This site asks a binder to cover nonpolar patches while satisfying the charged side chains and exposed backbone around them. The target is acetolactate synthase from Thiotrichales, possibly a single domain of it, and the binder is an antibody Fv.

Target sequence: MQQKIYFISMTTENALSVLQRISSIFSRHRINIEQMNVFETANKGVSHFSLVLHSNDEKIQKVVRQLAKVIEVIDIQISNSMPITTEEATNKESLKVA

Starting design: VH: EVQLVESGGGLVQPGGSLRLSCAASGFKLRYRKMNWVRQAPGKGLEWVGQIGGTTKGSTTHYAESVKGRFTISRDDSKNSLYLQMNSLKTEDTAVYYCARLSYLASDEAYWGQGTTVTVSS VL: DIVMTQTPLSLSVTPGQPASISCKSSQSLLLIFGFTALNWVLQKPGQSPQRLIYEASMRDSGVPDRFSGSGSGTDFTLKISRVEAEDVGVYYCMQDYELFTFGQGTKLEIK

In silico complex, binder last:
Amino acid sequence: MQQKIYFISMTTENALSVLQRISSIFSRHRINIEQMNVFETANKGVSHFSLVLHSNDEKIQKVVRQLAKVIEVIDIQISNSMPITTEEATNKESLKVA
Amino acid sequence: EVQLVESGGGLVQPGGSLRLSCAASGFKLRYRKMNWVRQAPGKGLEWVGQIGGTTKGSTTHYAESVKGRFTISRDDSKNSLYLQMNSLKTEDTAVYYCARLSYLASDEAYWGQGTTVTVSS
Amino acid sequence: DIVMTQTPLSLSVTPGQPASISCKSSQSLLLIFGFTALNWVLQKPGQSPQRLIYEASMRDSGVPDRFSGSGSGTDFTLKISRVEAEDVGVYYCMQDYELFTFGQGTKLEIK
């Protein structure tokens, strides 16, 4: 199955415990993570995750379902192109979860 | 355990106002898209409106049938959702549910028990 | 606005027999990465609605495997392989492509 590049933006609470669970989810599905960046937002205790990874649509579907179950995850946006703004992209350009 | 409990329903005359409440437990309302859905007697489900989480600017959306008359709000300190209903019409008679409907690829959806609003002279 | 059309609106089934409900959307519910924004919701008599199926074919936790969803694009089907007395209620399809819209509902009764 041919791999593609995916960009994931997540906003979470309690980044410390979330980082461990996110890593476990990706590892379980054997997804190559090319880049991961995590920083705390202006809201205390709320962090932003930026991920670049290599996968396919089938694996991404499985991972998204598991990420959506993580109670600390506030929102998830996934696309094949880097988002330029914080505005929601159309449903043809990105998948928005939560 | 996630629970949603609506309250504030009752009998009101056409043109009147009523405020519904939804108390949430088991999660923080402030970060979730929350919806109101209604069901007129003997009729199907009708989506009423939505409020987004604070990370999305608490943006609201409404069904055309209620736009300009209904306002959704949230009180983070009480973990509660509200529906302010003004200029009520007999057509607004329904059971009103607050709901955390699934957002794409999620396997979690939650509905409250509903609260009844009756609009009649 | 996305219009959801269900058929039939009423269905009377002998226990143990299959049931099938159709739902059509006024536009494609297909999303990027192959997701489908279609849900099935059941409202049992005197109860609040509960979701049965999400993403057209994924069963929620605790939903018996006699319930199955299928379809893509604009045409969707919910099947119950063997109807039981506890399955009585009104079934709605619901799109979550853009905000939410419900079908008219299909009332399932036991013959």
């Amino acid at each position: 199955m041919q791999q593609k590049i995916y960009f994931i933006s997540m906003t979470t609470e309690n980044a410390l415990s979330v980082l461990q669970r996110i890593s476990s989810i990706f590892s379980r599905h054997r997804i190559n993570i090319e880049q991961m960046n995590v920083f705390e937002t202006a809201n205390k205790g709320v962090s932003h995750f930026s991920l670049v990874l290599h996968s396919n649509d089938e694996k991404i579907q499985k991972v998204v379902r598991q990420l959506a179950k993580v109670i600390e995850v506030i929102d998830i946006q996934i696309s094949n192109s880097m988002p330029i703004t914080t505005e929601e992209a159309t449903n043809k350009e990105s998948l928005k979860v939560a | 355990e996630v629970q949603l409990v609506e309250s504030g329903g009752g009998l009101v005359q056409p043109g009147g106002s009523l405020r519904l409440s939804c108390a949430a437990s088991g999660f923080k309302l402030r970060y979730r898209k929350m919806n109101w859905v209604r069901q007129a007697p003997g009729k199907g489900l009708e989506w009423v409106g939505q409020i987004g989480g604070t990370t999305k600017g608490s943006t609201t959306h409404y069904a055309e049938s209620v736009k300009g008359r209904f306002t959704i709000s949230r009180d983070d300190s009480k973990n509660s959702l509200y529906l302010q209903m003004n200029s009520l019409k007999t057509e607004d008679t329904a059971v009103y549910y607050c709901a955390r409907l699934s957002y794409l690829a999620s396997d979690e959806a939650y509905w409250g028990q509903g609260t009844t609003v009756t609009v009649s002279s | 606005d996305i219009v959801m059309t269900q058929t039939p609106l009423s269905l009377s089934v002998t226990p143990g027999q299959p049931a099938s409900i159709s739902c059509k959307s006024s536009q494609s519910l297909l999303l990027i990465f192959g997701f489908t924004a279609l849900n099935w919701v059941l409202q049992k008599p005197g109860q609040s609605p509960q979701r049965l199926i999400y993403e057209a074919s994924m069963r929620d936790s605790g939903v018996p495997d006699r319930f199955s969803g299928s379809g893509s694009g604009t045409d969707f089907t919910l099947k119950i392989s063997r109807v039981e007395a506890e399955d009585v209620g009104v079934y709605y399809c619901m799109q979550d492509y853009e905000l939410f819209t419900f079908g008219q509902g299909t009332k399932l009764e036991i013959k």

Numbering runs sequentially along each chain. Binder residues are labelled heavy or light, and unlabelled residues belong to the target. At the start, light CDR-L1 lies against Tyr6, Val64, Ile78 and Leu95, heavy CDR-H1 meets Glu13 and Ile74, and salt bridges reach Arg65 and Asp75.

Structures and outcomes alike are computed, so every verdict comes from prediction rather than an assay. Each candidate is compared with the best so far, the working design, and only improvements are carried forward.

## Heavy p.Asp107Phe

Heavy Asp107, in CDR-H3, has no lasting contact with the target. With phenylalanine there, the modelled interface improves, and this becomes the working design. The ring rests against Val97 and Ala98, probably burying nonpolar surface that suits a carboxylate poorly.

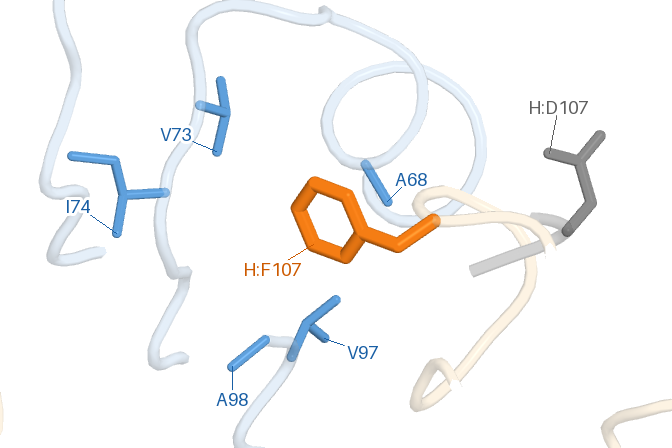
Heavy p.Asp107Phe near Val97 and Ala98, with the old binder overlaid on the new pose, the old side chain gray, the new orange and target residues blue. Each close-up shows one of several predicted models, with close polar atoms joined by dashes; only those that persist from model to model count as bonds in the text.

## Light p.Phe33Met

Light Phe33, in CDR-L1, sits among Tyr6, Ile78, Ser79, Asn80 and Leu95, and its backbone hydrogen-bonds to Gln61. Methionine brings a predicted loss. It keeps the hydrogen bond but no longer reaches Asn80 or Leu95, suggesting that a flexible chain fills this space less well than a broad ring.

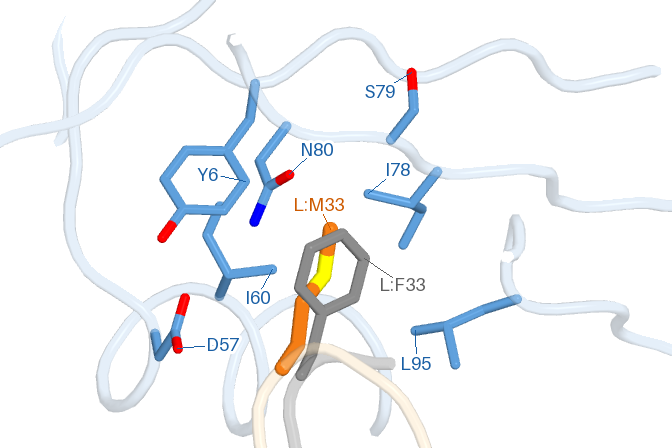
Light p.Phe33Met among Tyr6, Ile78, Asn80 and Leu95.

## Light p.Phe35Asn

In the same loop, light Phe35 covers Gln61, Val64 and Leu95. Predicted affinity falls sharply with asparagine. The new side chain cannot be placed reliably, but a small polar amide is plausibly a poor partner for valine and leucine.

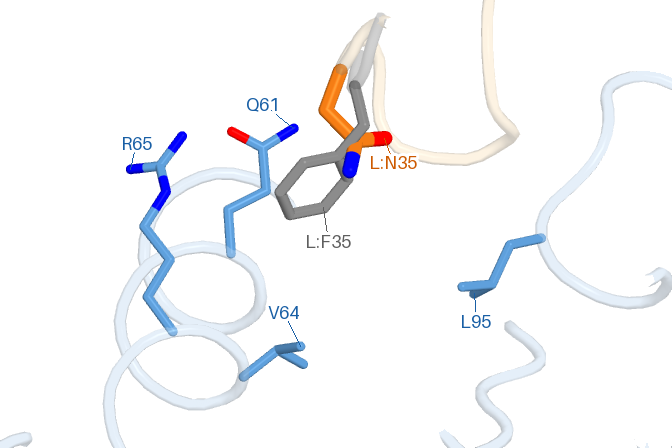
Light p.Phe35Asn beside Gln61, Val64 and Leu95.

## Heavy p.Tyr103Pro

Heavy Tyr103, in CDR-H3, only grazes Lys96, Val97 and Ala98. Proline leaves predicted affinity about the same. It brushes Ala98, which heavy Lys33 now also contacts. The tyrosine ring seems to contribute little, though it stays in the working design.

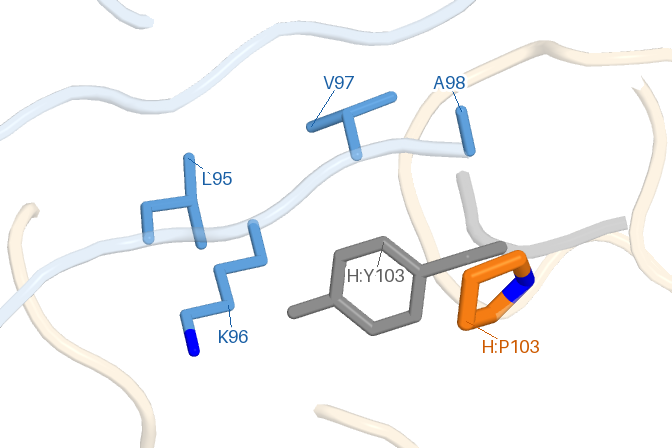
Heavy p.Tyr103Pro alongside Lys96, Val97 and Ala98.

## Light p.Leu31Asn and p.Ile32His

In CDR-L1, light Leu31 touches Asn91 and Leu95, while light Ile32 touches Ser94 and Leu95. Replacing them with asparagine and histidine gives a large predicted loss. Both new positions are uncertain in the model. Removing nonpolar cover from Leu95 is a likely cause, although neither substitution can be blamed alone.

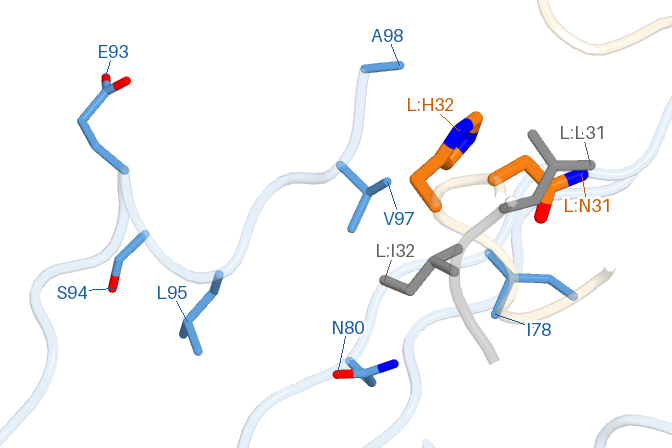
Light p.Leu31Asn and p.Ile32His near Glu93, Ser94 and Leu95.

## Light p.Ile32Trp

This candidate changes only light Ile32, the neighbour of Ser94 and Leu95. The modelled interface deteriorates. Tryptophan contacts Glu93 instead, and elsewhere heavy Lys56 comes close to the like-charged Lys96. The indole may be too bulky to settle against Leu95.

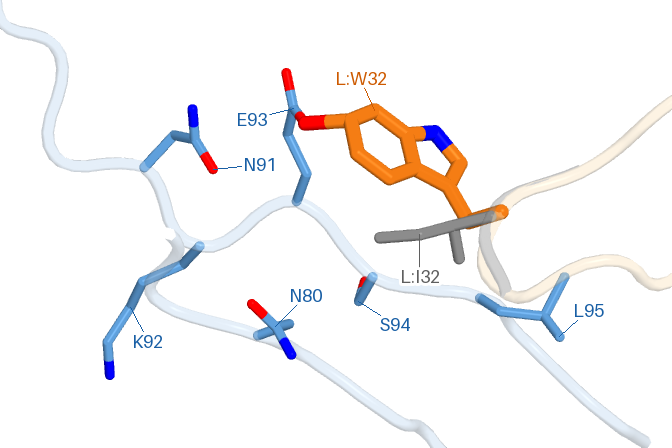
Light p.Ile32Trp with Glu93, Ser94 and Leu95.

## Heavy p.Tyr103Arg and light p.Met58Phe

Heavy Tyr103 skims Lys96 through Ala98, and light Met58, in CDR-L2, leans on Arg65. Together the substitutions are expected to enhance affinity, and both are kept. Heavy Arg103 hydrogen-bonds to Asn91, light Phe58 stays against Arg65, and heavy Lys33 gains contact with Ala98. The new hydrogen bond or an aromatic ring beside a cation could help, but their contributions cannot be separated.

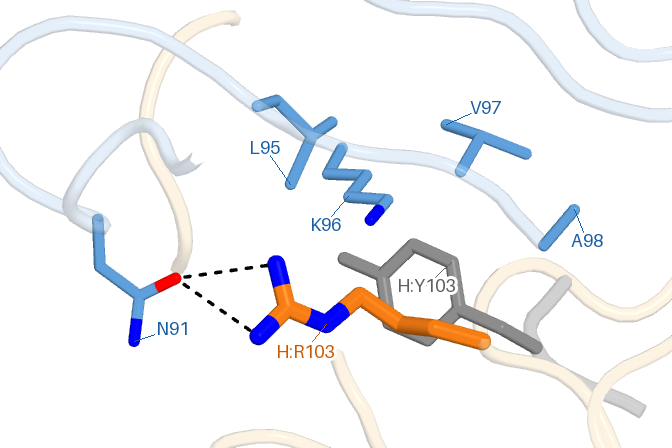
Heavy p.Tyr103Arg near Asn91, Lys96 and Ala98.

## Heavy p.Lys33Asp

Heavy Lys33, in CDR-H1, lies against Ala98 and hydrogen-bonds to its backbone. Reversing the charge makes little predicted difference. Aspartate scarcely reaches Ala98, and the heavy Lys56 salt bridge to Asp75 is among several contacts lost. A new hydrogen bond from heavy Thr55 to Asp75 may partly compensate.

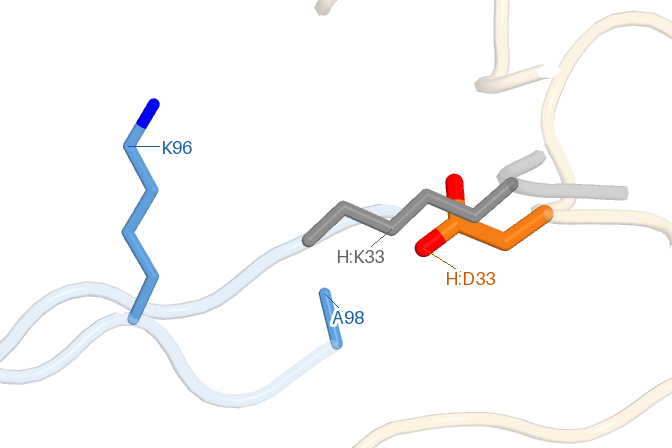
Heavy p.Lys33Asp beside Lys96 and Ala98.

## Heavy p.Tyr31Arg and p.Arg32Leu

In CDR-H1, heavy Tyr31 contacts Glu13, Val46 and Ile74, while heavy Arg32 hydrogen-bonds to the backbone of Ile71 and Val73. With both replaced, predicted affinity falls. Heavy Arg31 forms a salt bridge with Glu13 as heavy Lys28 loses its own, and heavy Leu32 finds no stable partner. Trading salt bridges probably does not repay the lost backbone bonds, though the substitutions are not tested separately.

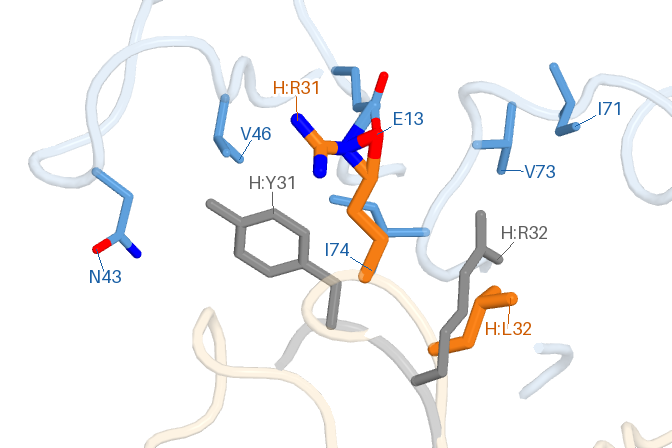
Heavy p.Tyr31Arg and p.Arg32Leu near Glu13, Ile71, Val73 and Ile74.

## Heavy p.Leu104Val

Heavy Leu104, in CDR-H3, rests on Val97. The modelled interface is about as good with valine, which contacts Leu95 instead, while light Tyr97 loses its backbone hydrogen bond to Asn91. Either aliphatic side chain apparently finds a partner here, and leucine stays.

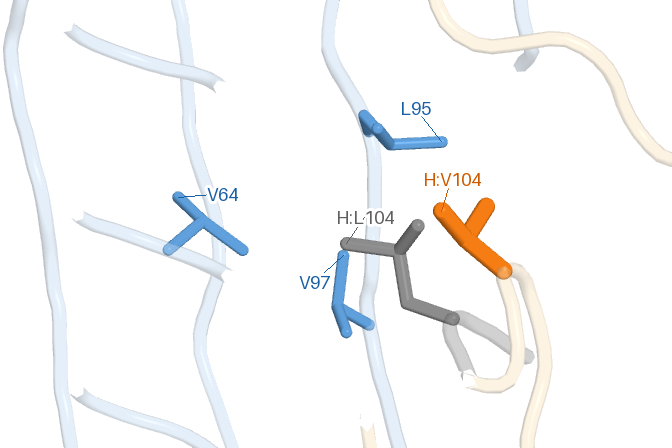
Heavy p.Leu104Val with Val64, Leu95 and Val97.

## Heavy p.Tyr31Leu

Here leucine replaces heavy Tyr31, which spans Glu13, Val46 and Ile74. Predicted affinity rises, and the substitution joins the working design. Leucine keeps the same partners, while heavy Arg32 gains contact with Ile74. A local adjustment may help, but the contacts do not clearly explain the result.

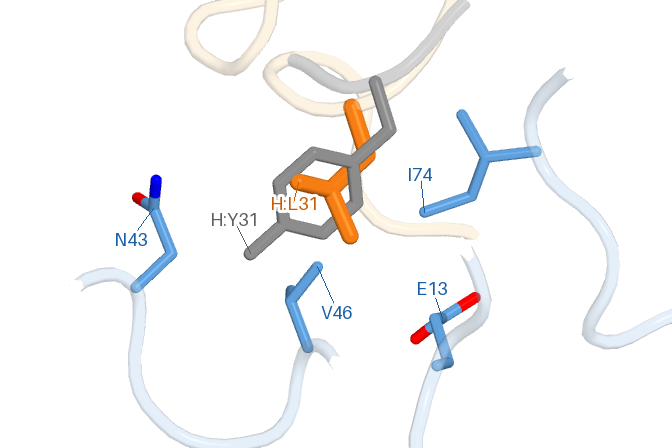
Heavy p.Tyr31Leu against Glu13, Val46 and Ile74.

## Heavy p.Arg32Val and p.Lys33Phe

Heavy Arg32 now pairs with Glu13, touches Ile74 and hydrogen-bonds to the Ile71 and Val73 backbone, while heavy Lys33 bonds to the Ala98 backbone. The double substitution is expected to reduce affinity. Valine makes no persistent contact, phenylalanine only brushes Ala98, and heavy Arg103 loses its bond to the Lys96 backbone. The likely problem is that neither new side chain can donate a hydrogen bond.

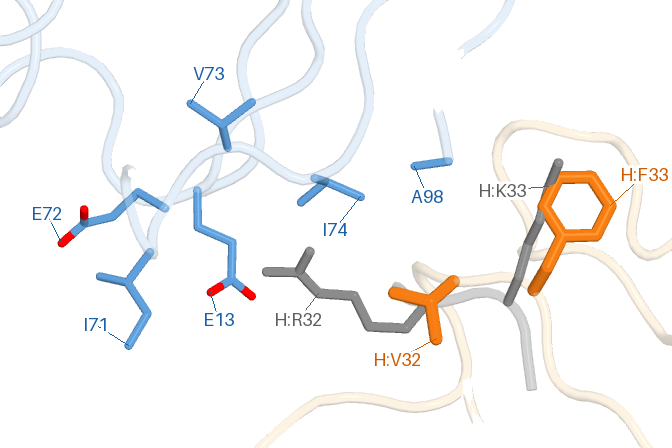
Heavy p.Arg32Val and p.Lys33Phe near Glu13, Ile71, Val73 and Ala98.

## Light p.Phe33Ser

Light Phe33 at this point contacts Tyr6, Asp57, Ile78, Ser79, Asn80 and Leu95. With serine, the modelled interface deteriorates severely. Only the backbone bond to Gln61 survives at this position, and heavy-chain hydrogen bonds to Asn91 and Ala98 also go. Set beside methionine, this suggests that the penalty grows as less of the space is filled.

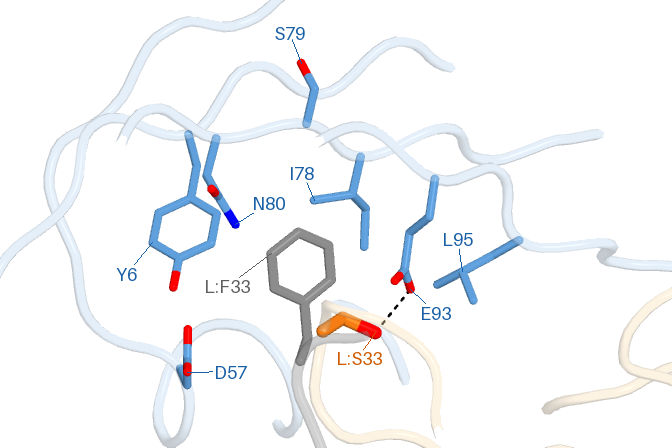
Light p.Phe33Ser among Tyr6, Ile78, Asn80 and Leu95.

## Heavy p.Phe107Tyr

This substitution adds a hydroxyl to heavy Phe107, now surrounded by Ala68, Val73, Ile76, Val97 and Ala98. Predicted affinity holds roughly level, so phenylalanine stays. Tyrosine lies along Ala68 through Ile71 and hydrogen-bonds to the Val70 backbone, apparently exchanging one set of contacts for another of similar worth.

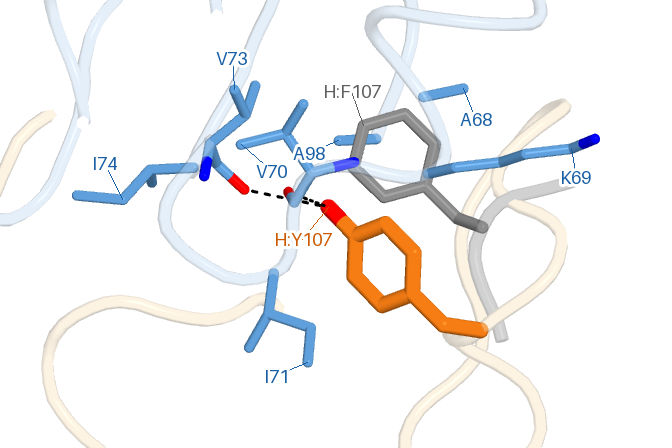
Heavy p.Phe107Tyr near Ala68, Val70, Ile71 and Val73.

## Heavy p.Ser106Gly

Heavy Ser106, in CDR-H3, hydrogen-bonds to the Arg65 backbone and touches Lys69. Glycine yields a predicted gain and is carried forward. It makes no lasting contact itself; light Phe35 now reaches Ile78, and light Tyr97 leaves Asn91. Contacts alone do not explain this, but glycine's small size or backbone freedom may let the loop settle better.

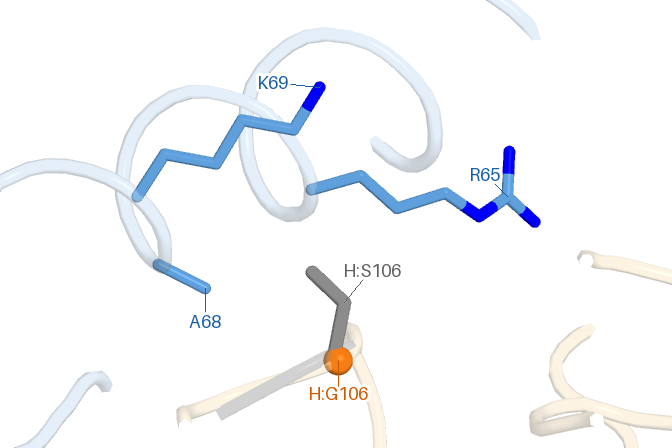
Heavy p.Ser106Gly beside Arg65, Ala68 and Lys69.

## Heavy p.Leu31Tyr

This candidate restores tyrosine in place of heavy Leu31, against Glu13, Val46 and Ile74. There is no appreciable predicted change, and leucine stays. The partners are identical, so leucine's earlier advantage may depend on the surrounding design.

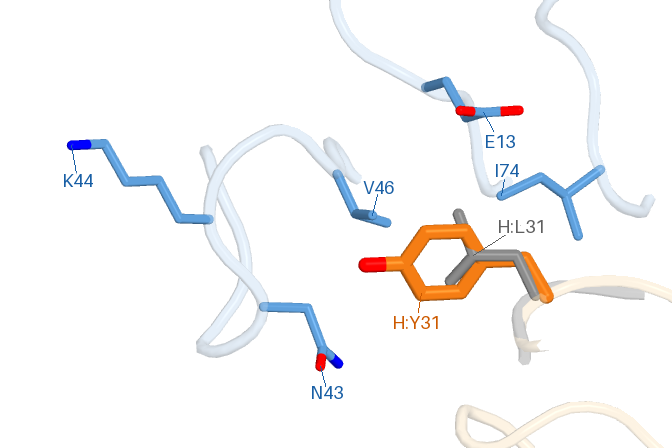
Heavy p.Leu31Tyr against Glu13, Val46 and Ile74.

## Heavy p.Gly106Ile

Heavy Gly106 has no regular target partner. Putting isoleucine there causes a large predicted loss. It touches Val64, Ala68 and Val97, but heavy Ala105 loses Val64 and light Phe35 loses Ile78. The branched side chain probably acts as a wedge, disturbing the fit of its neighbours.

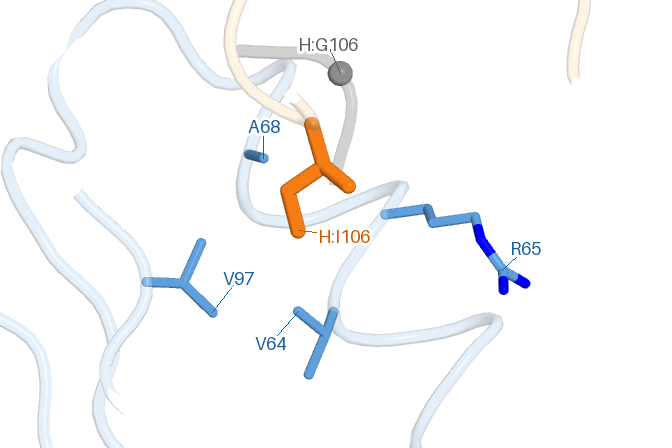
Heavy p.Gly106Ile among Val64, Ala68 and Val97.

## Heavy p.Gly106Met

Unbranched methionine now replaces heavy Gly106, which again has no contacts to give up. Predicted affinity falls steeply. Methionine reaches Val64, Arg65, Ala68 and Val97, and light Tyr97 regains Asn91, but heavy CDR-H1 loses contacts with Val46, Ile74 and Ala98. Since isoleucine fares similarly, bulk seems a likelier cause than branching.

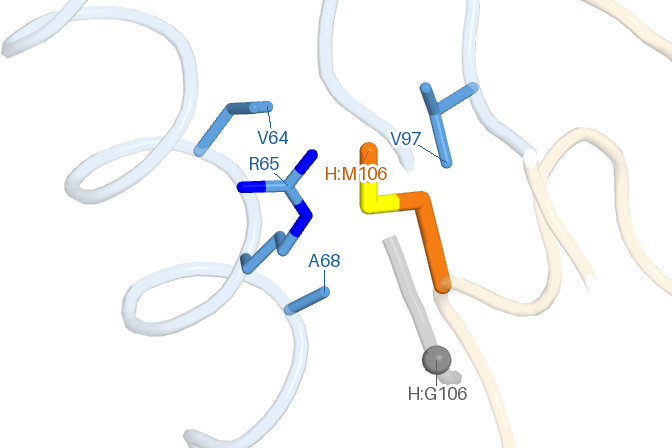
Heavy p.Gly106Met among Val64, Arg65, Ala68 and Val97.

## What the predictions favor

The best design of the series carries heavy p.Tyr31Leu, p.Tyr103Arg, p.Ser106Gly and p.Asp107Phe, with light p.Met58Phe. Its interface is confidently modelled and ranks far above that of the start.

Final design: VH: EVQLVESGGGLVQPGGSLRLSCAASGFKLRLRKMNWVRQAPGKGLEWVGQIGGTTKGSTTHYAESVKGRFTISRDDSKNSLYLQMNSLKTEDTAVYYCARLSRLAGFEAYWGQGTTVTVSS VL: DIVMTQTPLSLSVTPGQPASISCKSSQSLLLIFGFTALNWVLQKPGQSPQRLIYEASFRDSGVPDRFSGSGSGTDFTLKISRVEAEDVGVYYCMQDYELFTFGQGTKLEIK

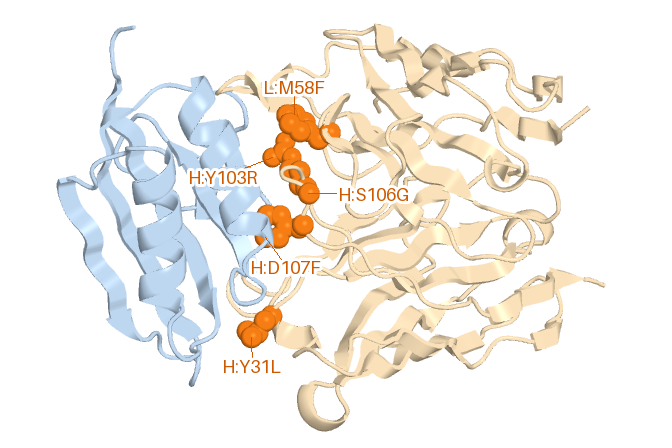
The whole final complex, with the target pale blue, the binder pale orange and side chains that differ from the start as orange spheres.

The predictions favor a nonpolar CDR-L1 over the Tyr6, Val64, Ile78 and Leu95 surface, with rings at light Phe33 and Phe35 and aliphatic side chains at light Leu31 and Ile32. In CDR-H3, they favor phenylalanine or tyrosine at heavy 107, leucine or valine at heavy 104, and glycine at heavy 106.

Around these patches, they favor polar partners. Heavy Arg32 satisfies the Ile71 and Val73 backbone, and both candidates lacking it show predicted losses, although each carries a second substitution. Heavy Arg103 near Asn91 and light Phe58 against Arg65 are supported as a pair. Heavy 31 accepts leucine or tyrosine, and heavy 33 lysine or aspartate.

The changes to avoid are small or polar replacements in the nonpolar CDR-L1 cluster, methionine at light 33, tryptophan at light 32, nonpolar replacement of the CDR-H1 hydrogen-bond donors, and bulk at heavy 106, where added contacts come with a much poorer modelled interface.